# Side-chain recognition between a minibinder and ClpS

The target is the bacterial ATP-dependent Clp protease adapter protein ClpS: MSQESDHGSGDGLALQEAQPKVKRPPLYKVMLLNDDFTPMEFVVHVLMLFFGMNEEKATQVMLHVHTRGVGVCGVFSKDVAETKVQQVNAHARQNQHPLLCTMEEA

The starting design is a minibinder of 89 residues: MSEEEKLEEKLIEKILNVLKKIKERNSVSEEEVEELIELFEEIAENGPLKVLIRGYSIYQRKAPKDLGEEDRKKAKEIMERGKAIIASR

Structure prediction before any mutation:
């Protein structure tokens, strides 16, 4: 009983083999695409309302979208990302803006 | 309302007035291009970034969408120069 049964290589590997099926689910980036017609202030509003950003951060992300063509709003589980995309796009259309929100696996 | 906030609202009102004229005529003059840019520059120099974004967003919302080719070029110039002013902040 001299050796600690926690000798990481032996016992740890057996326990790891017993658990390899537990995988982290894939995460998804939620993104906004630039357009010239959606008002910048509306994009800031969307980032604050749906992604919990403060005004400073939302402004920075909005400016990134305008300069780079696309910006990441957050990273979420698949179901949450799908909900965010749907909510943002629906909100934009309700306000008659062409703003497009999309997602891709992170 | 502070004196700074009163000035900011006055600048926003001037933007709205220029855009109202543009929309009513459905045209953009060279003088109006420079007037809007000067208003954006004045806000950029003297006001918070938030007010500048508000003024530019008013332009985006209210600029006519069905301009003829010559006027569309002027509207694009306003857009590009306005974005550059914001980016320099």
């Amino acid at each position: 009983m001299s050796q600690e049964s926690d000798h990481g290589s032996g016992d740890g590997l057996a326990l790891q083999e017993a658990q390899p099926k537990v995988k982290r689910p894939p995460l998804y980036k939620v993104m906004l695409l630039n357009d010239d017609f959606t008002p910048m202030e509306f994009v800031v509003h969307v980032l604050m309302l749906f992604f919990g950003m403060n005004e400073e951060k939302a402004t920075q992300v909005m400016l990134h979208v305008h300069t780079r063509g696309v910006g990441v709003c957050g990273v979420f589980s698949k179901d949450v990302a799908e909900t965010k995309v749907q909510q943002v796009n629906a909100h934009a259309r309700q306000n008659q803006h062409p703003l497009l929100c999309t997602m891709e696996e992170a | 309302m502070s004196e700074e906030e009163k000035l900011e609202e006055k600048l926003i009102e001037k933007i709205l007035n220029v855009l109202k004229k543009i929309k009513e005529r459905n045209s953009v003059s060279e003088e109006e291009v420079e007037e809007l840019i000067e208003l954006f520059e004045e806000i950029a120099e003297n006001g918070p970034l938030k007010v500048l974004i508000r003024g530019y967003s008013i332009y985006q919302r209210k600029a006519p969408k069905d301009l003829g080719e010559e006027d569309r070029k002027k509207a694009k110039e306003i857009m590009e120069r306005g974005k550059a002013i914001i980016a320099s902040r």

The site on ClpS comprises a loop from Asp36 to Pro39, the helical residues Met40 and Glu41 that follow it, and a neighbouring helical surface that includes Glu55, Met62 and His66. The binder meets this site with its third and fourth helices.

All structures and changes in binding described here come from computation, not measurement. Each design carries one mutation and is compared with its parent, the best design up to that point.

## Helix 3 and the surface around ClpS Met40

The first design changes binder Lys50 to Arg, replacing a side chain that rests against the target's Glu55. Predicted affinity is lower, and the complex cannot be modelled with confidence. Because the positive charge is conserved, the shape or flexibility of lysine may be what matters. Lys50 stays.

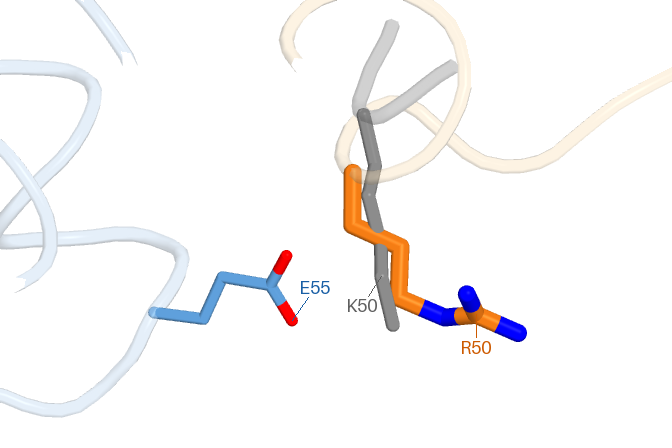
Lys50 to Arg is shown beside ClpS Glu55, with the old side chain in gray, the new one in orange and the target in blue. Here and below, any dashes link polar atoms that lie close in one sampled model; the description keeps to bonds found in a majority of the models.

Farther along helix 3, Arg61 lies against the target's Pro39. The mutation Arg61 to Glu is expected to enhance affinity, and this design becomes the parent. Glutamate keeps the proline contact, while binder Ser57 no longer leans on the target's Glu41. These contacts do not explain the gain, though a more favorable local charge balance might.

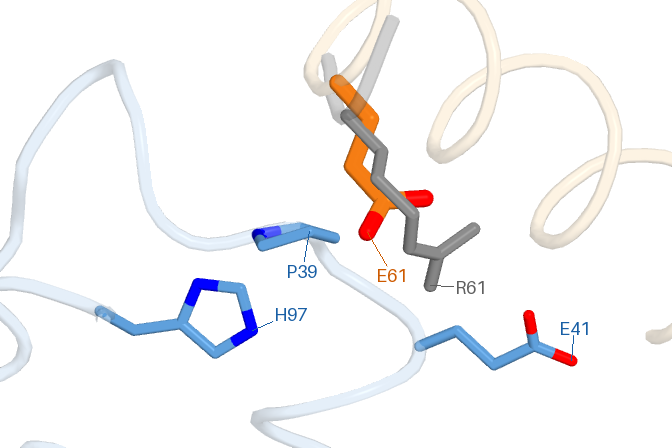
Arg61 to Glu is shown with ClpS Pro39, Glu41 and His97.

Binder Tyr56 sits against the target's Met40, and the next design changes Tyr56 to Asp. The modelled interaction gets much weaker, so tyrosine is retained. No reliable bound arrangement emerges. A short, charged side chain probably cannot replace an aromatic ring as a partner for methionine, and removing water from a carboxylate in nonpolar surroundings is costly.

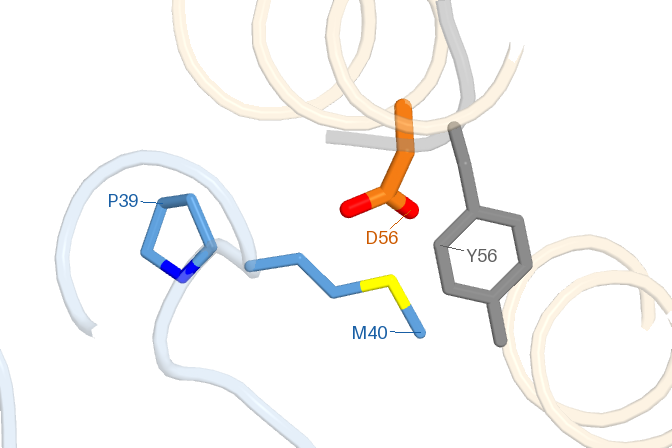
Tyr56 to Asp appears next to ClpS Pro39 and Met40.

The mutation Gln60 to Thr alters a binder residue that hydrogen-bonds to the target's backbone at Thr38 and Met40 and touches Pro39 between them. This design is expected to be a far weaker binder and is set aside. Its position on ClpS is uncertain. Threonine can form hydrogen bonds too, but it is probably too short to reach the backbone groups that glutamine's amide engages.

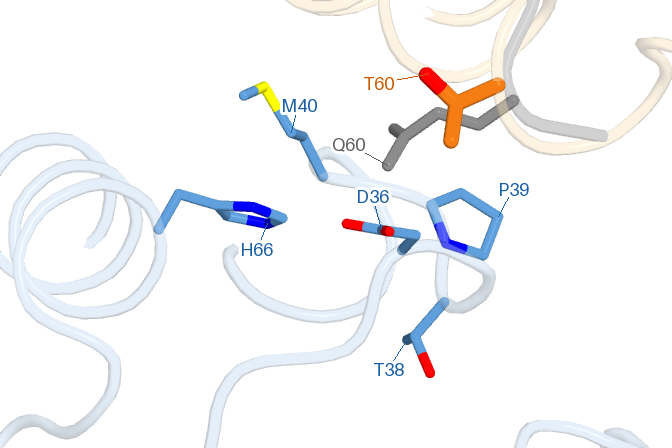
Gln60 to Thr is overlaid on the parent's pose, among ClpS Asp36, Thr38, Pro39, Met40 and His66.

In the current parent, Lys50 only grazes the target's Glu55. Changing Lys50 to Phe is predicted to weaken binding sharply, and lysine again stays. There is no dependable model of the new contacts. Phenylalanine removes a positive charge near an acidic residue and adds a rigid ring. Taken with the arginine result, this suggests that both charge and a slender shape count here.

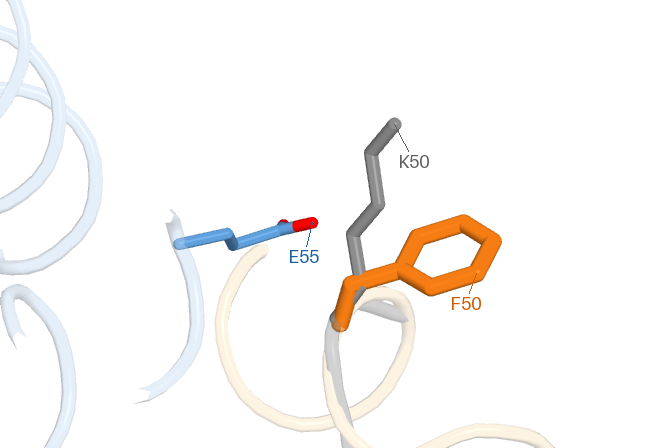
Lys50 to Phe is placed on the parent's pose near ClpS Glu55.

Binder Ile58 belongs to the same helix but makes no lasting contact with ClpS. With Ile58 to Ala, predicted affinity is higher, and the mutation is carried forward alongside Glu61. Alanine does not engage the target either, so the effect is presumably indirect. It favors a helical backbone more than the β-branched isoleucine does, and may steady the helix that presents the neighbouring contact residues.

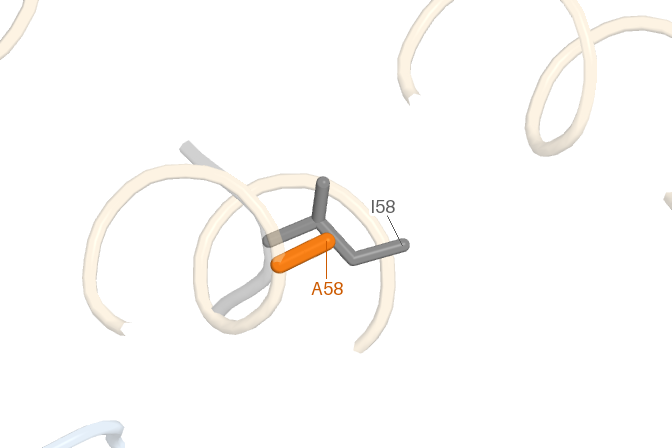
Ile58 to Ala is shown with no target residue near enough to draw.

## Helix 4 beside ClpS Met40 and Asp36

From helix 4, binder Ile86 also touches the target's Met40. The mutation Ile86 to Trp is expected to reduce affinity greatly and is not kept. Tryptophan still meets Met40 and extends to the target's Leu63 and His66. A wider contact need not be a better fit: the large ring may crowd this surface or prevent the rest of the binder from seating closely.

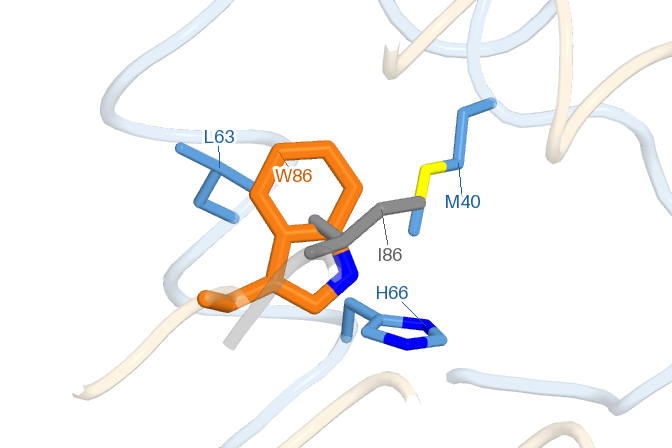
Ile86 to Trp is shown with ClpS Met40, Leu63 and His66.

A turn away, binder Lys83 forms a salt bridge with the target's Asp36 and lies against its His66. When the design changes Lys83 to Arg, the modelled interaction gets weaker, and the parent stands. Arginine preserves both interactions, so the contacts offer no clear explanation. Its broad guanidinium group may simply fit the space less comfortably.

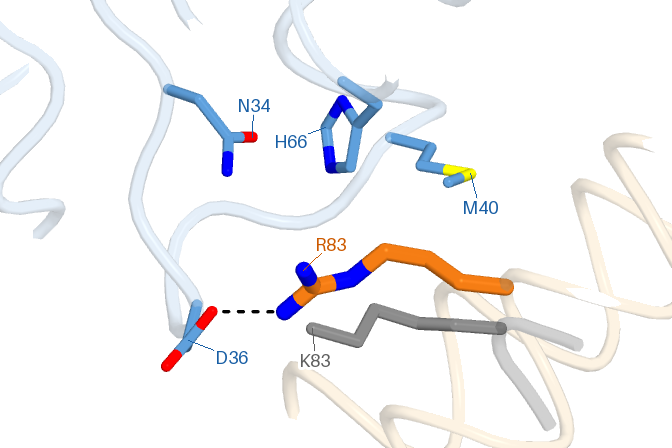
Lys83 to Arg appears among ClpS Asn34, Asp36, Met40 and His66.

## The middle and near end of helix 3

Binder Ser57 hydrogen-bonds to the backbone of the target's Met40 and Glu41 and, in this parent, also rests on Glu41. Changing Ser57 to Trp is predicted to weaken binding severely, so serine remains. The variant has no well-defined placement on ClpS. A serine hydroxyl can reach the target's backbone only at close range, which probably leaves no room for an indole ring.

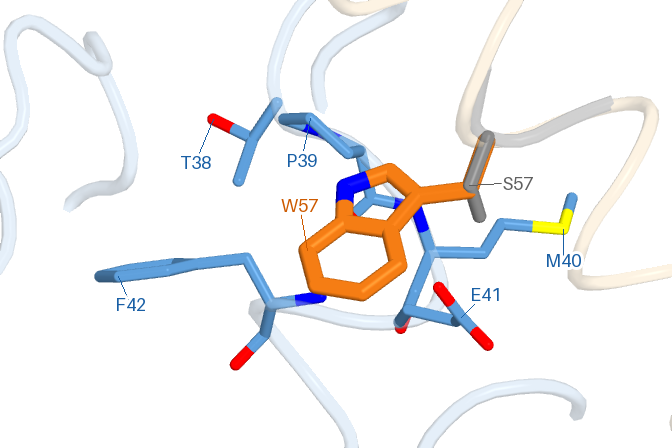
Ser57 to Trp is superimposed on the parent's pose, beside ClpS Thr38 through Phe42.

Earlier in the helix, binder Leu49 just brushes the target's Leu63. The design with Leu49 to Arg is expected to be a much weaker binder and is dropped. No trustworthy pose is obtained, and so light a contact hardly accounts for so large a loss. Leucine may support the binder's own packing, or a charged group may be poorly tolerated beside this nonpolar patch.

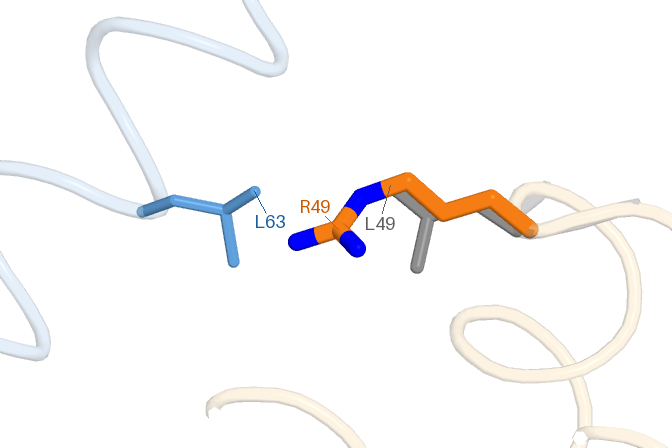
Leu49 to Arg is laid onto the parent's pose next to ClpS Leu63.

## Helix 4 at the acidic loop of ClpS

Binder Met79 lies against the target's Asp36, and Met79 to Lys puts a positive charge there. Predicted affinity is far lower, and the parent is unchanged. Lysine does form a salt bridge with Asp36, and binder Ile53 gains a contact with the target's Glu41. The ion pair may be unable to repay the cost of desolvating lysine and giving up methionine's packing.

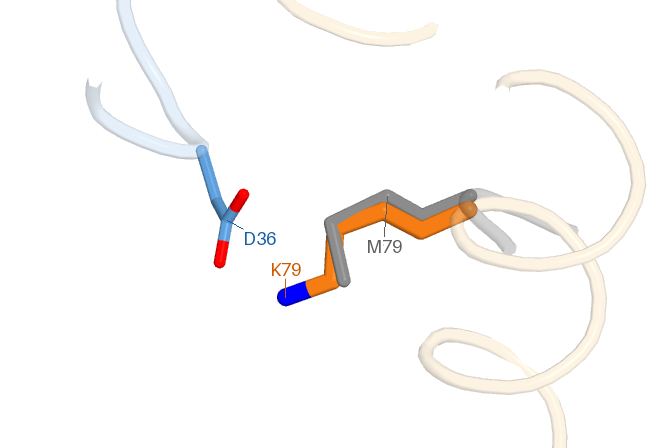
Met79 to Lys is shown beside ClpS Asp36.

The next design starts from the same methionine contact with the target's Asp36 and changes Met79 to Arg. It is expected to be a stronger binder and becomes the parent. Arginine makes the salt bridge while also packing against the target's Asp36 and Phe37. Since lysine supplies the same charge, the advantage probably comes from arginine's longer reach and flat guanidinium group, which can combine ion pairing with surface contact.

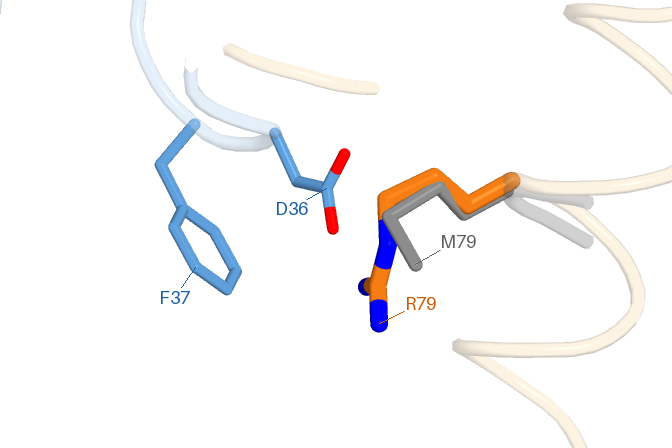
Met79 to Arg is shown with ClpS Asp36 and Phe37.

## Positions off the contact surface

Binder Ala58 has no persistent partner on ClpS. After the mutation Ala58 to Leu, predicted affinity is about the same, and alanine is kept. Leucine likewise stays clear of the target, although binder Arg79 loses its packing against the target's Asp36. As leucine matches isoleucine in size but suits helices better, the earlier gain here seems more likely to reflect the removal of β-branching than of bulk.

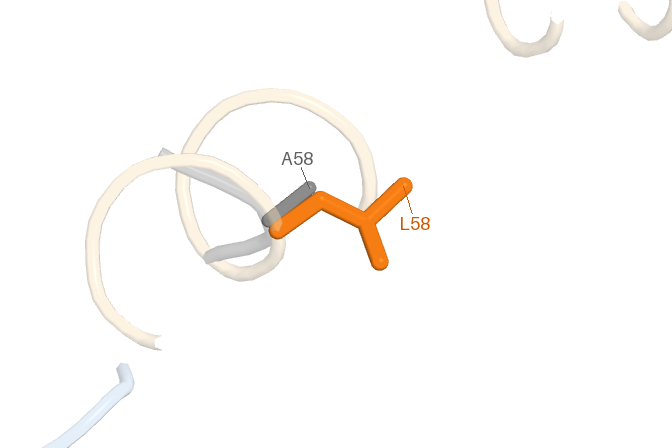
Ala58 to Leu is shown without target residues, none being close enough to draw.

Asp66 lies in a loop of the binder, also without steady contact to ClpS. Changing Asp66 to Phe is expected to reduce affinity, so aspartate stays. Phenylalanine finds no partner on the target, leaving the loss unexplained by contacts. It may disturb the conformation of the loop and thereby the alignment of the binding helices.

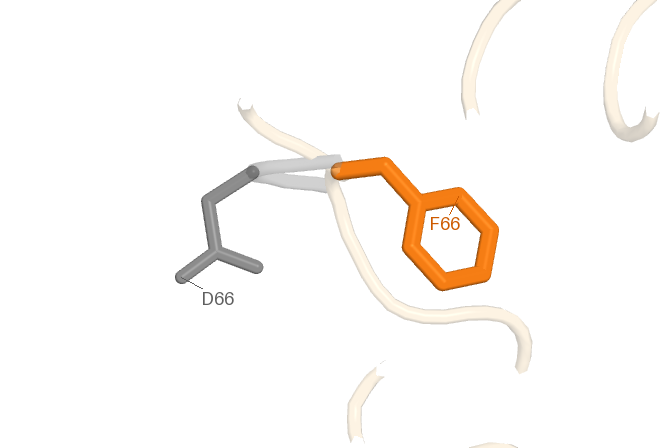
Asp66 to Phe is shown with no ClpS residue within drawing range.

## The centre and rim of the site

The mutation Ser57 to Gln returns to the binder serine that touches the target's Glu41 and hydrogen-bonds to the backbone there and at Met40. The modelled interaction gets far weaker, and serine is retained. The bound arrangement again cannot be assigned with confidence. Glutamine is polar and flexible yet fares poorly, as tryptophan does, which points to a strict limit on size.

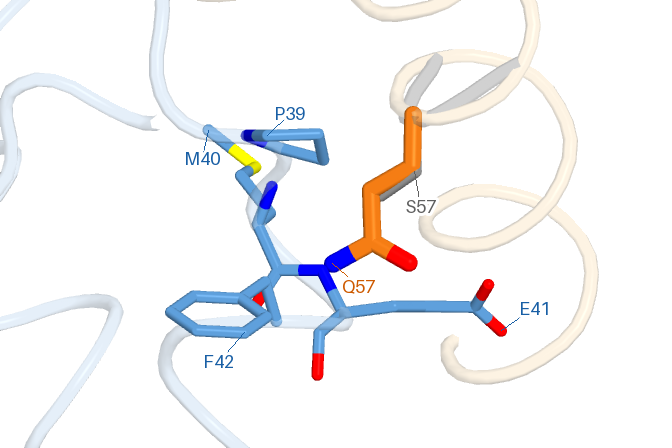
Ser57 to Gln is overlaid on the parent's pose with ClpS Pro39, Met40, Glu41 and Phe42.

Near the end of helix 4, binder Ala87 makes no sustained contact with the target. Changing Ala87 to Leu is predicted to strengthen binding, and the mutation is adopted. Leucine reaches the target's Thr67, and binder Glu80 no longer sits close to the like-charged Asp36 of ClpS. Added packing at the rim and relief of that repulsion may both contribute.

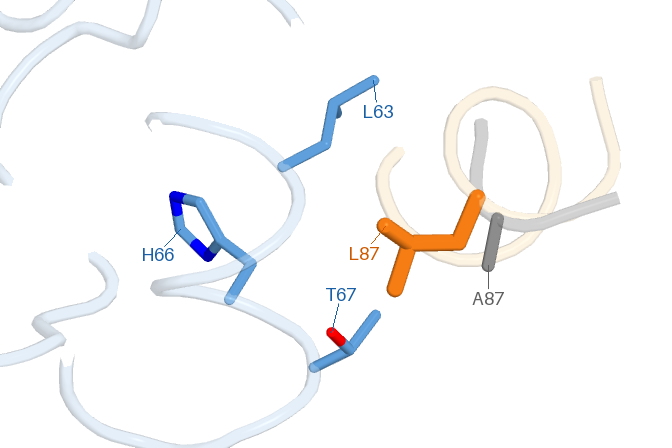
Ala87 to Leu appears with ClpS Leu63, His66 and Thr67.

## The whole interface

The best design of the series combines Ile58 to Ala, Arg61 to Glu, Met79 to Arg and Ala87 to Leu. It is expected to be a much stronger binder than the starting design, and its interface is modelled with confidence.

Its sequence is: MSEEEKLEEKLIEKILNVLKKIKERNSVSEEEVEELIELFEEIAENGPLKVLIRGYSAYQEKAPKDLGEEDRKKAKEIRERGKAIILSR

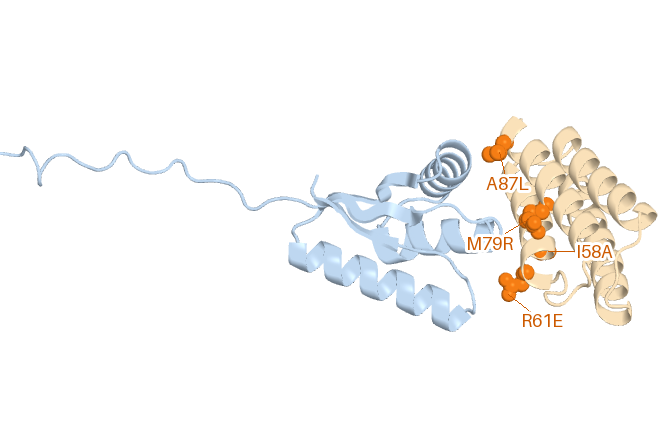
The final complex is shown with ClpS in pale blue, the binder in pale orange and the side chains that differ from the start as orange spheres.

The predictions favor a binder that hydrogen-bonds to the ClpS backbone around Met40 and surrounds that methionine with nonpolar side chains. In the final model, the binder's small Ser57 bonds to the target's backbone at Met40 and Glu41, and its longer Gln60 does so at Asp36, Thr38 and Met40. Binder Ile53, Tyr56 and Ile86 provide the nonpolar surroundings.

At the target's Asp36, the preferred partners are arginine at binder position 79 and lysine at 83. Lys83 holds the salt bridge in the final model, while Arg79 packs against the target's Asp36 and Phe37. Around the edge, the predictions favor binder Lys50, Glu61 and Leu87 against the target's Glu55, Pro39 and Thr67, respectively. They also favor keeping binder Leu49 and Asp66, with a good helix former at 58.

The changes to avoid are larger side chains at binder position 57, a shorter one at 60, aromatic bulk at 50 or 86, and charge in place of Leu49 or Tyr56. Lysine and arginine should not be treated as interchangeable, since predicted affinity at positions 50, 79 and 83 depends on which of them carries the charge.